# Side-chain preferences at a nanobody interface with a thioredoxin domain-containing protein

The target is a thioredoxin domain-containing protein from Actinomycetes: MSNMKVELLVVPGCRHTDPAYALLQQVLADLRVGAAVSTVTVSTAEQAQQLRFLGSPTILIDGVDPFPQPGQRPALACRLYPGVDGPAGLPARAALSSALTRAAQPSFPAVPTSAPSQEQRQRSEAAPAITDITSGR

The starting nanobody, numbered sequentially along its chain, is: QVQLVESGGGLVRTGGSLRLSCAASGSSLSDLVFKWYRQAPGLQREWIATILNEIYVSYASSVEGRFTGSRENEETVYLYLNNLEPEDTAVYYCEVLDYDTGDYYWGQGTQVTVSS

All structures and effects on binding described here are computational predictions rather than measurements.

## CDR3 and CDR2 around target Leu51, Arg52 and Val64

The first trial pairs Tyr99Phe with Gly102Ala in the binder's CDR3, and the predicted hold on the target loosens. Binder Tyr99 lies against target Arg52; phenylalanine, lacking the hydroxyl, keeps that contact and adds target Val64. Binder Gly102 grazes target Pro128, whereas alanine, in a shifted pose, grazes Pro68. These contacts do not explain the loss, and neither mutation can be blamed alone. The starting sequence remains the working design, the best so far and the basis for the next trial.

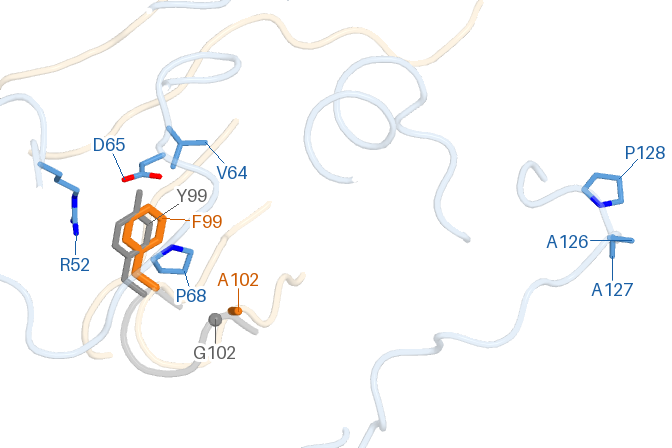
Tyr99Phe and Gly102Ala near target Arg52, Val64, Pro68 and Pro128, with old side chains in gray, new ones in orange and target residues in blue. These views use one predicted model apiece and draw its polar contacts as dashes; a bond that most other predictions lack is treated as absent in the text.

The Tyr56Phe variant in CDR2 is examined next, and the result is a large loss of computed binding relative to the working design. Both rings rest on target Leu51, and phenylalanine also meets target Gly136 as the binder moves. Only a hydroxyl is removed, but it has no identified partner in this pose, so the size of the loss is unexplained.

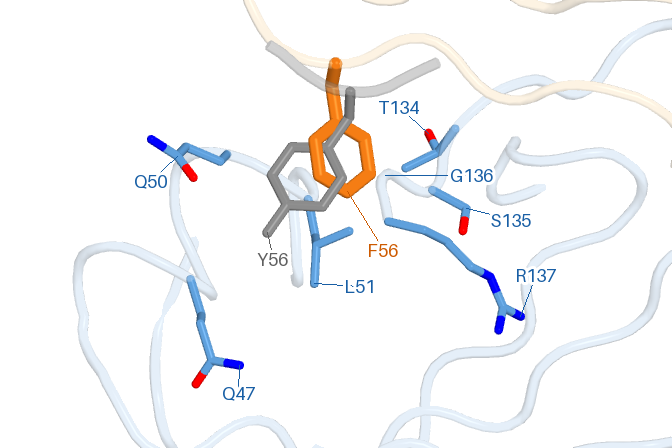
Tyr56Phe with target Gln50, Leu51 and Gly136.

Taken on its own, Thr50Met appears to disfavor binding strongly in the model. Binder Thr50 hydrogen-bonds to the backbone of target Asp62 and fits against Gly63 and Val64. With methionine, the complex cannot be placed reliably. A longer side chain with no hydroxyl is plausibly ill suited to such a close approach to the target's main chain.

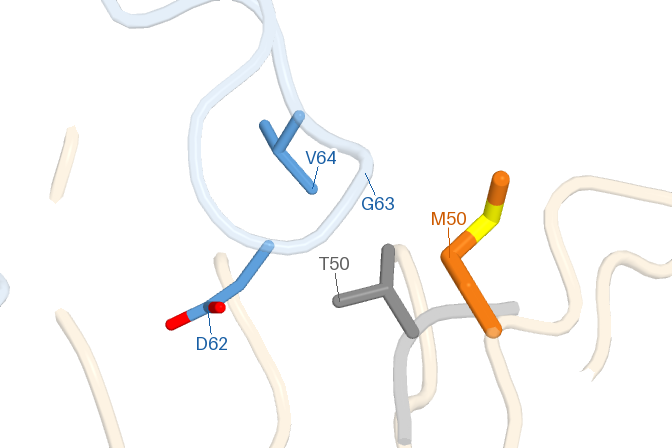
Thr50Met with target Asp62, Gly63 and Val64.

For Leu52Trp, the prediction is in short one of much worse binding. Binder Leu52 sits against target Leu51 and Arg52, while the tryptophan variant yields no dependable arrangement of the two proteins. The indole may be too bulky for this site, although no clash can be established.

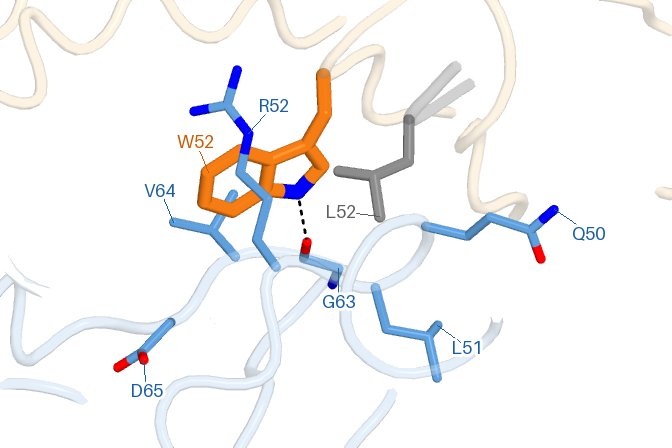
Leu52Trp with target Leu51, Arg52 and Val64.

In terms of predicted binding, the Tyr99Arg variant is impaired. The new arginine still touches target Arg52, but brings two positive charges together. The pose shifts, and binder Leu52 loses its own contact with that target residue. Repulsion is a reasonable explanation, and the working design is still the starting sequence.

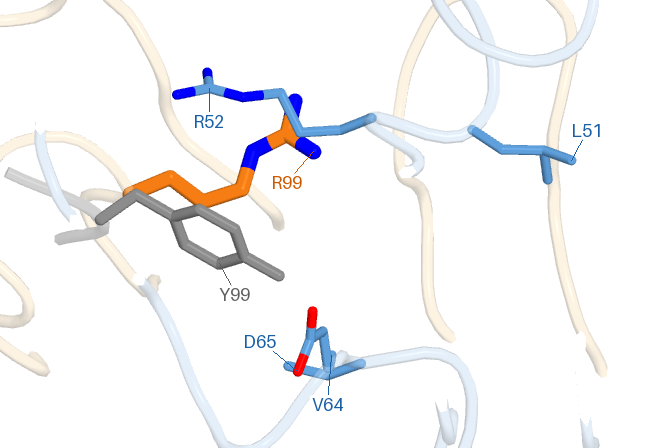
Tyr99Arg with target Arg52, Val64 and Asp65.

## CDR3 and the target loop around Pro68

Together, Gly102Trp and Tyr104His improve modelled binding. Where binder Gly102 only brushes target Pro128, tryptophan settles against target Pro68 in an adjusted pose. Binder Tyr104 has a marginal contact with target Thr131, and histidine finds no consistent partner. Aromatic faces associate well with proline rings, which suggests a source of the gain, but the trial does not separate the two mutations. Both enter the working design.

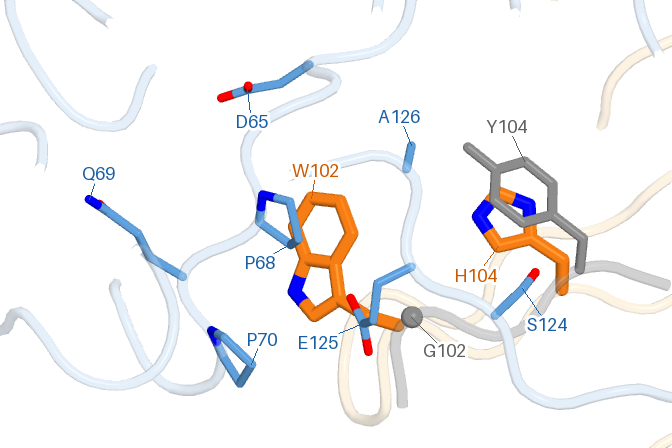
Gly102Trp and Tyr104His with target Asp65, Pro68, Gln69 and Pro70.

## The surface spanning target Glu7 and Gln50 to Arg52

With Leu52Val, the binder's hold on the target is expected to loosen. In the working design, binder Leu52 contacts target Leu51 and Arg52 and makes a backbone hydrogen bond to the latter. Valine retains only the packing against Arg52, and binder Tyr37 separates from target Phe108. Shortening this side chain seems to alter how the nanobody sits, with effects that reach its framework.

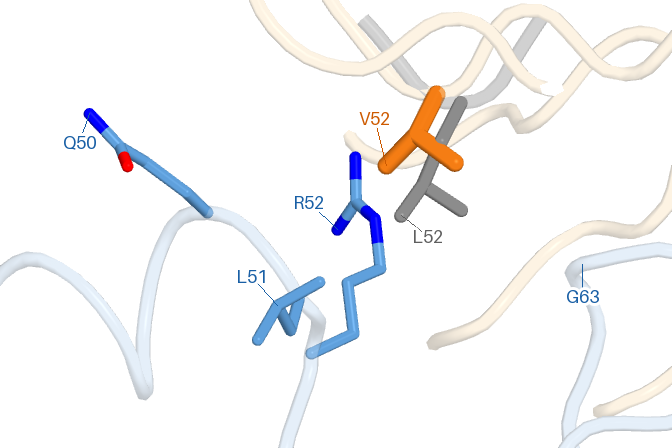
Leu52Val with target Gln50, Leu51 and Arg52.

When Asn53Met and Tyr56Gly are examined together, the result is a large predicted loss of binding. Binder Asn53 hydrogen-bonds to the backbone of target Gln50, while binder Tyr56 now hydrogen-bonds to target Glu7 as well as resting on Leu51. The double variant has no trustworthy pose. Methionine lacks the amide, and glycine removes a side chain while making the loop more flexible, so either or both could be responsible.

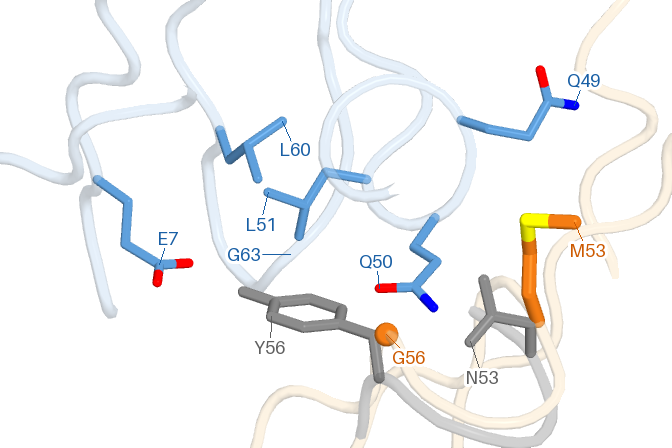
Asn53Met and Tyr56Gly with target Glu7, Gln50 and Leu51.

By itself, Tyr99Trp appears to disfavor computed binding. Tryptophan lies against target Arg52 as tyrosine does, but the binder moves and its Tyr37 again loses target Phe108. Although either ring can pair favorably with arginine, the larger one may be accommodated only at a cost elsewhere.

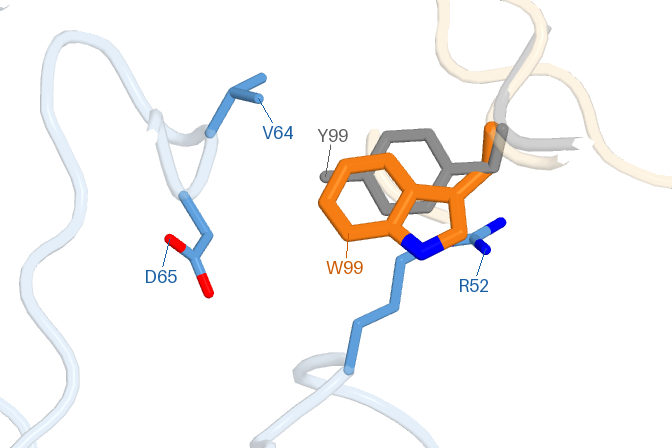
Tyr99Trp with target Arg52, Val64 and Asp65, the old binder being superimposed on the new pose.

The prediction for Tyr56Val is, briefly, little or no change in binding. Valine gives up the hydrogen bond to target Glu7 but keeps Leu51 and, with a shift in pose, gains Gln50. Compact hydrophobic packing may offset the lost bond, and an aromatic ring seems dispensable here. The working design keeps tyrosine.

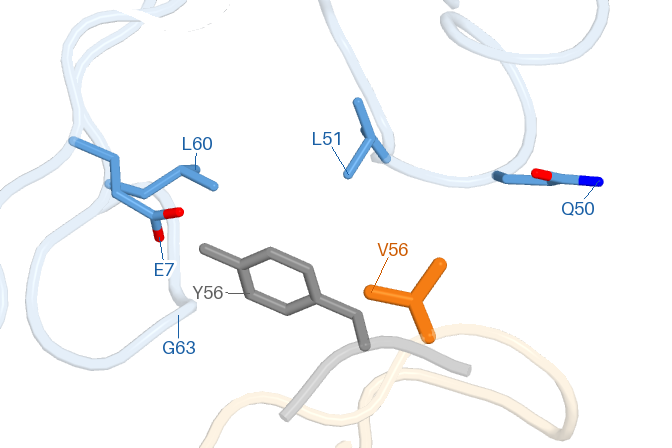
Tyr56Val with target Glu7, Gln50 and Leu51.

## Aromatic contacts with target Pro68 and Leu51

As regards modelled binding, the Trp102Phe variant is essentially unchanged. Tryptophan contacts target Pro68, and phenylalanine reaches both Pro68 and Pro70 as the pose adjusts. This fits the idea that the proline-bearing loop accepts an aromatic face of either size. Tryptophan is retained.

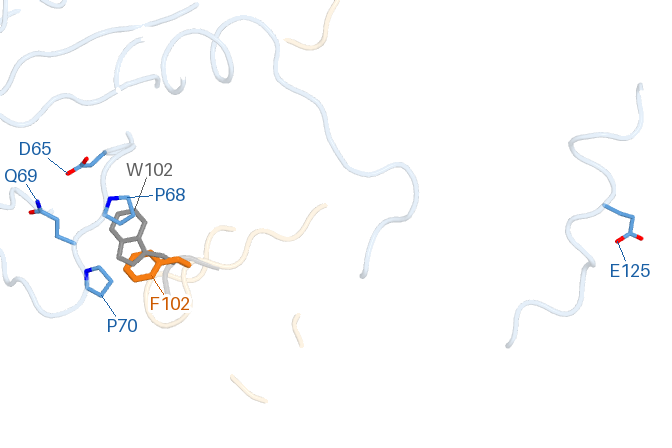
Trp102Phe with target Pro68, Gln69 and Pro70.

Tyr56Phe, now made in the working design carrying Trp102 and His104, weakens predicted binding. The hydrogen bond to target Glu7 disappears, and the repositioned ring lies against target Gln50 and Leu51. Valine has the same partners without a penalty, so the missing bond cannot be the whole explanation. Perhaps a large, rigid ring suits this site only when it has a polar tip.

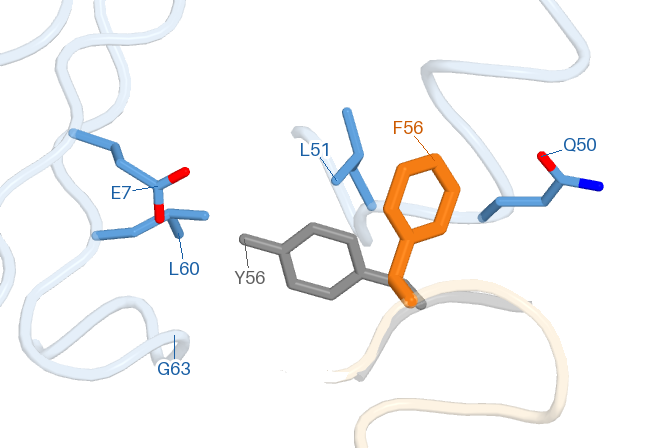
Tyr56Phe with target Glu7, Gln50 and Leu51.

## CDR2 beside target Lys5, Glu7 and Asp62

With Ser58Leu, the computed hold on the target tightens. Serine's hydrogen bond to target Lys5 gives way to leucine packing against Lys5 and Asp62. In the shifted pose, binder Glu64 forms a salt bridge with target Lys5, binder Tyr99 meets target Asp65, and binder Trp102 meets target Leu54, although binder Ile55 leaves target Gln50. Leucine may suit the aliphatic part of the lysine while leaving its charged end to the glutamate, so the benefit is probably spread over several contacts. The mutation is carried forward.

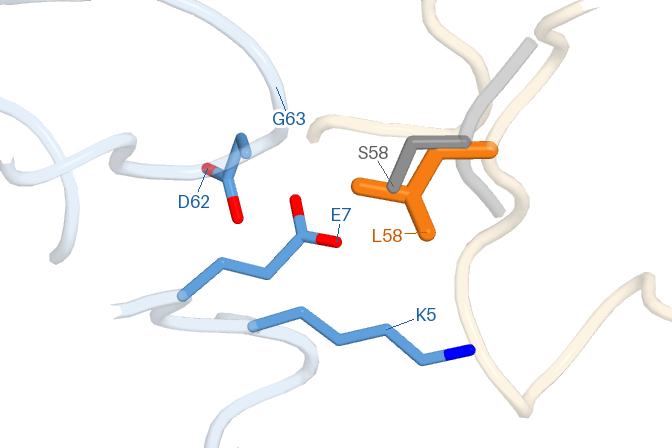
Ser58Leu with target Lys5, Glu7 and Asp62.

The next trial examines Leu52Ile with Tyr56Arg, and the result is a gain in predicted binding over the working design. Binder Ile52 preserves the backbone hydrogen bond to target Arg52 but loses leucine's contact with target Leu51. Binder Arg56 stays against Leu51 and replaces tyrosine's hydrogen bond to target Glu7 with a salt bridge. As the pose changes, binder Gln108 gains target Val111 and binder Thr50 loses target Gly63. Arginine's aliphatic stem and positive tip plausibly match the neighboring leucine and glutamate, but neither mutation is tested alone. Both are kept.

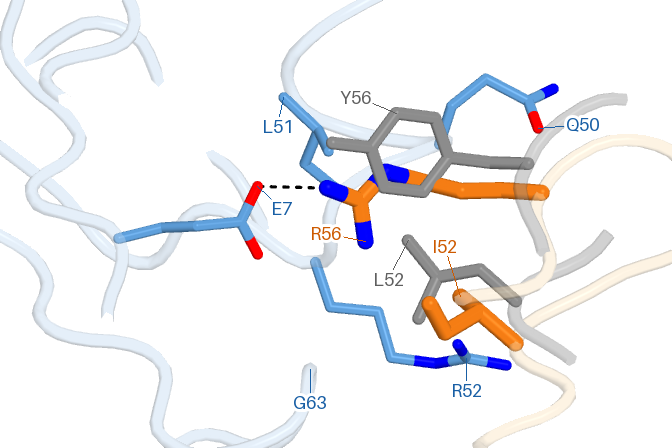
Leu52Ile and Tyr56Arg with target Glu7, Leu51 and Arg52.

## The base of CDR3

Taken alone, Tyr105Ile appears neutral for binding in the model. The pose shifts, but neither side chain maintains contact with the target, which probably accounts for the lack of effect. The working design retains tyrosine.

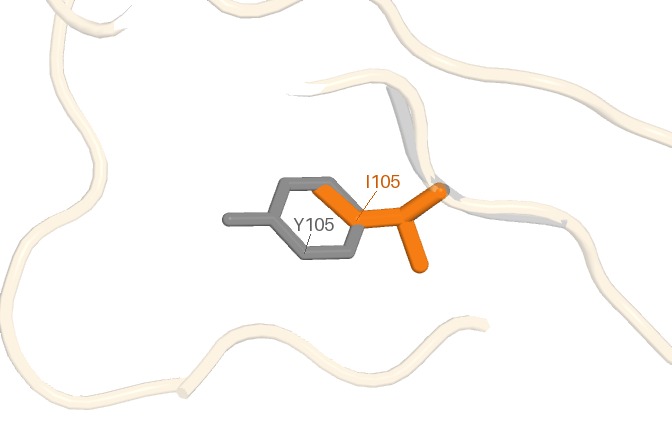
Tyr105Ile, with the old binder superimposed on the new pose and no target residue near enough to draw.

## The interface as a whole

The best design carries Leu52Ile, Tyr56Arg, Ser58Leu, Gly102Trp and Tyr104His. Its interface is modelled with confidence, and its predicted binding is far better than that of the starting nanobody.

Its sequence is: QVQLVESGGGLVRTGGSLRLSCAASGSSLSDLVFKWYRQAPGLQREWIATIINEIRVLYASSVEGRFTGSRENEETVYLYLNNLEPEDTAVYYCEVLDYDTWDHYWGQGTQVTVSS

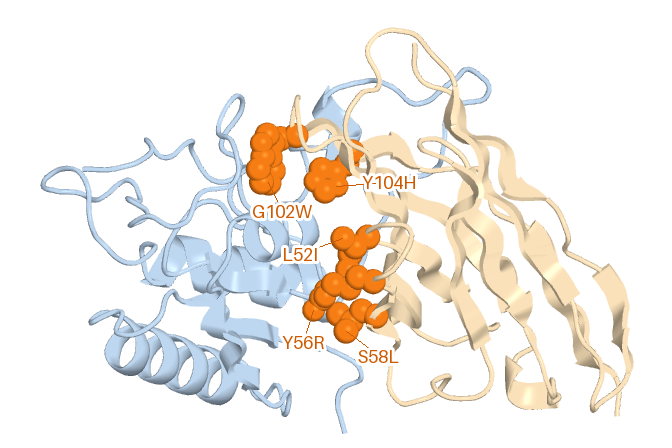
The final complex, with the target in pale blue, the binder in pale orange and side chains that differ from the start as orange spheres.

The predictions favor a CDR2 that combines close backbone contacts with complementary charge. Binder Thr50 and Asn53 offer small polar side chains to the backbones of target Asp62 and Gln50, respectively. Binder position 52 suits a medium aliphatic residue, leucine or, alongside Arg56, isoleucine. That arginine spans target Leu51 and Glu7, where tyrosine and valine are also tolerated. Leucine is preferred to serine at binder position 58, although its direct contacts are not evident in the final model; the salt bridge from binder Glu64 to target Lys5 persists.

In CDR3, the predictions favor Tyr99 against target Arg52, Val64 and Asp65, and an aromatic residue at position 102, where tryptophan ultimately covers target Leu54, Asp65 and Phe67 to Pro70. Binder Asp31 pairs with target Arg52, and framework residues Tyr37, Arg45, Tyr93 and Trp106 gather around target Phe108, though no trial mutates these positions.

The predictions argue against methionine at binder position 50, tryptophan or valine at 52, phenylalanine at 56, and arginine or tryptophan at 99, as well as the pairs Asn53Met with Tyr56Gly and Tyr99Phe with Gly102Ala. Overall, they favor preserving side-chain size and polarity around target Arg52 and Asp62, offering opposite charges to target Lys5 and Glu7, and laying an aromatic face on the target loop around Pro68.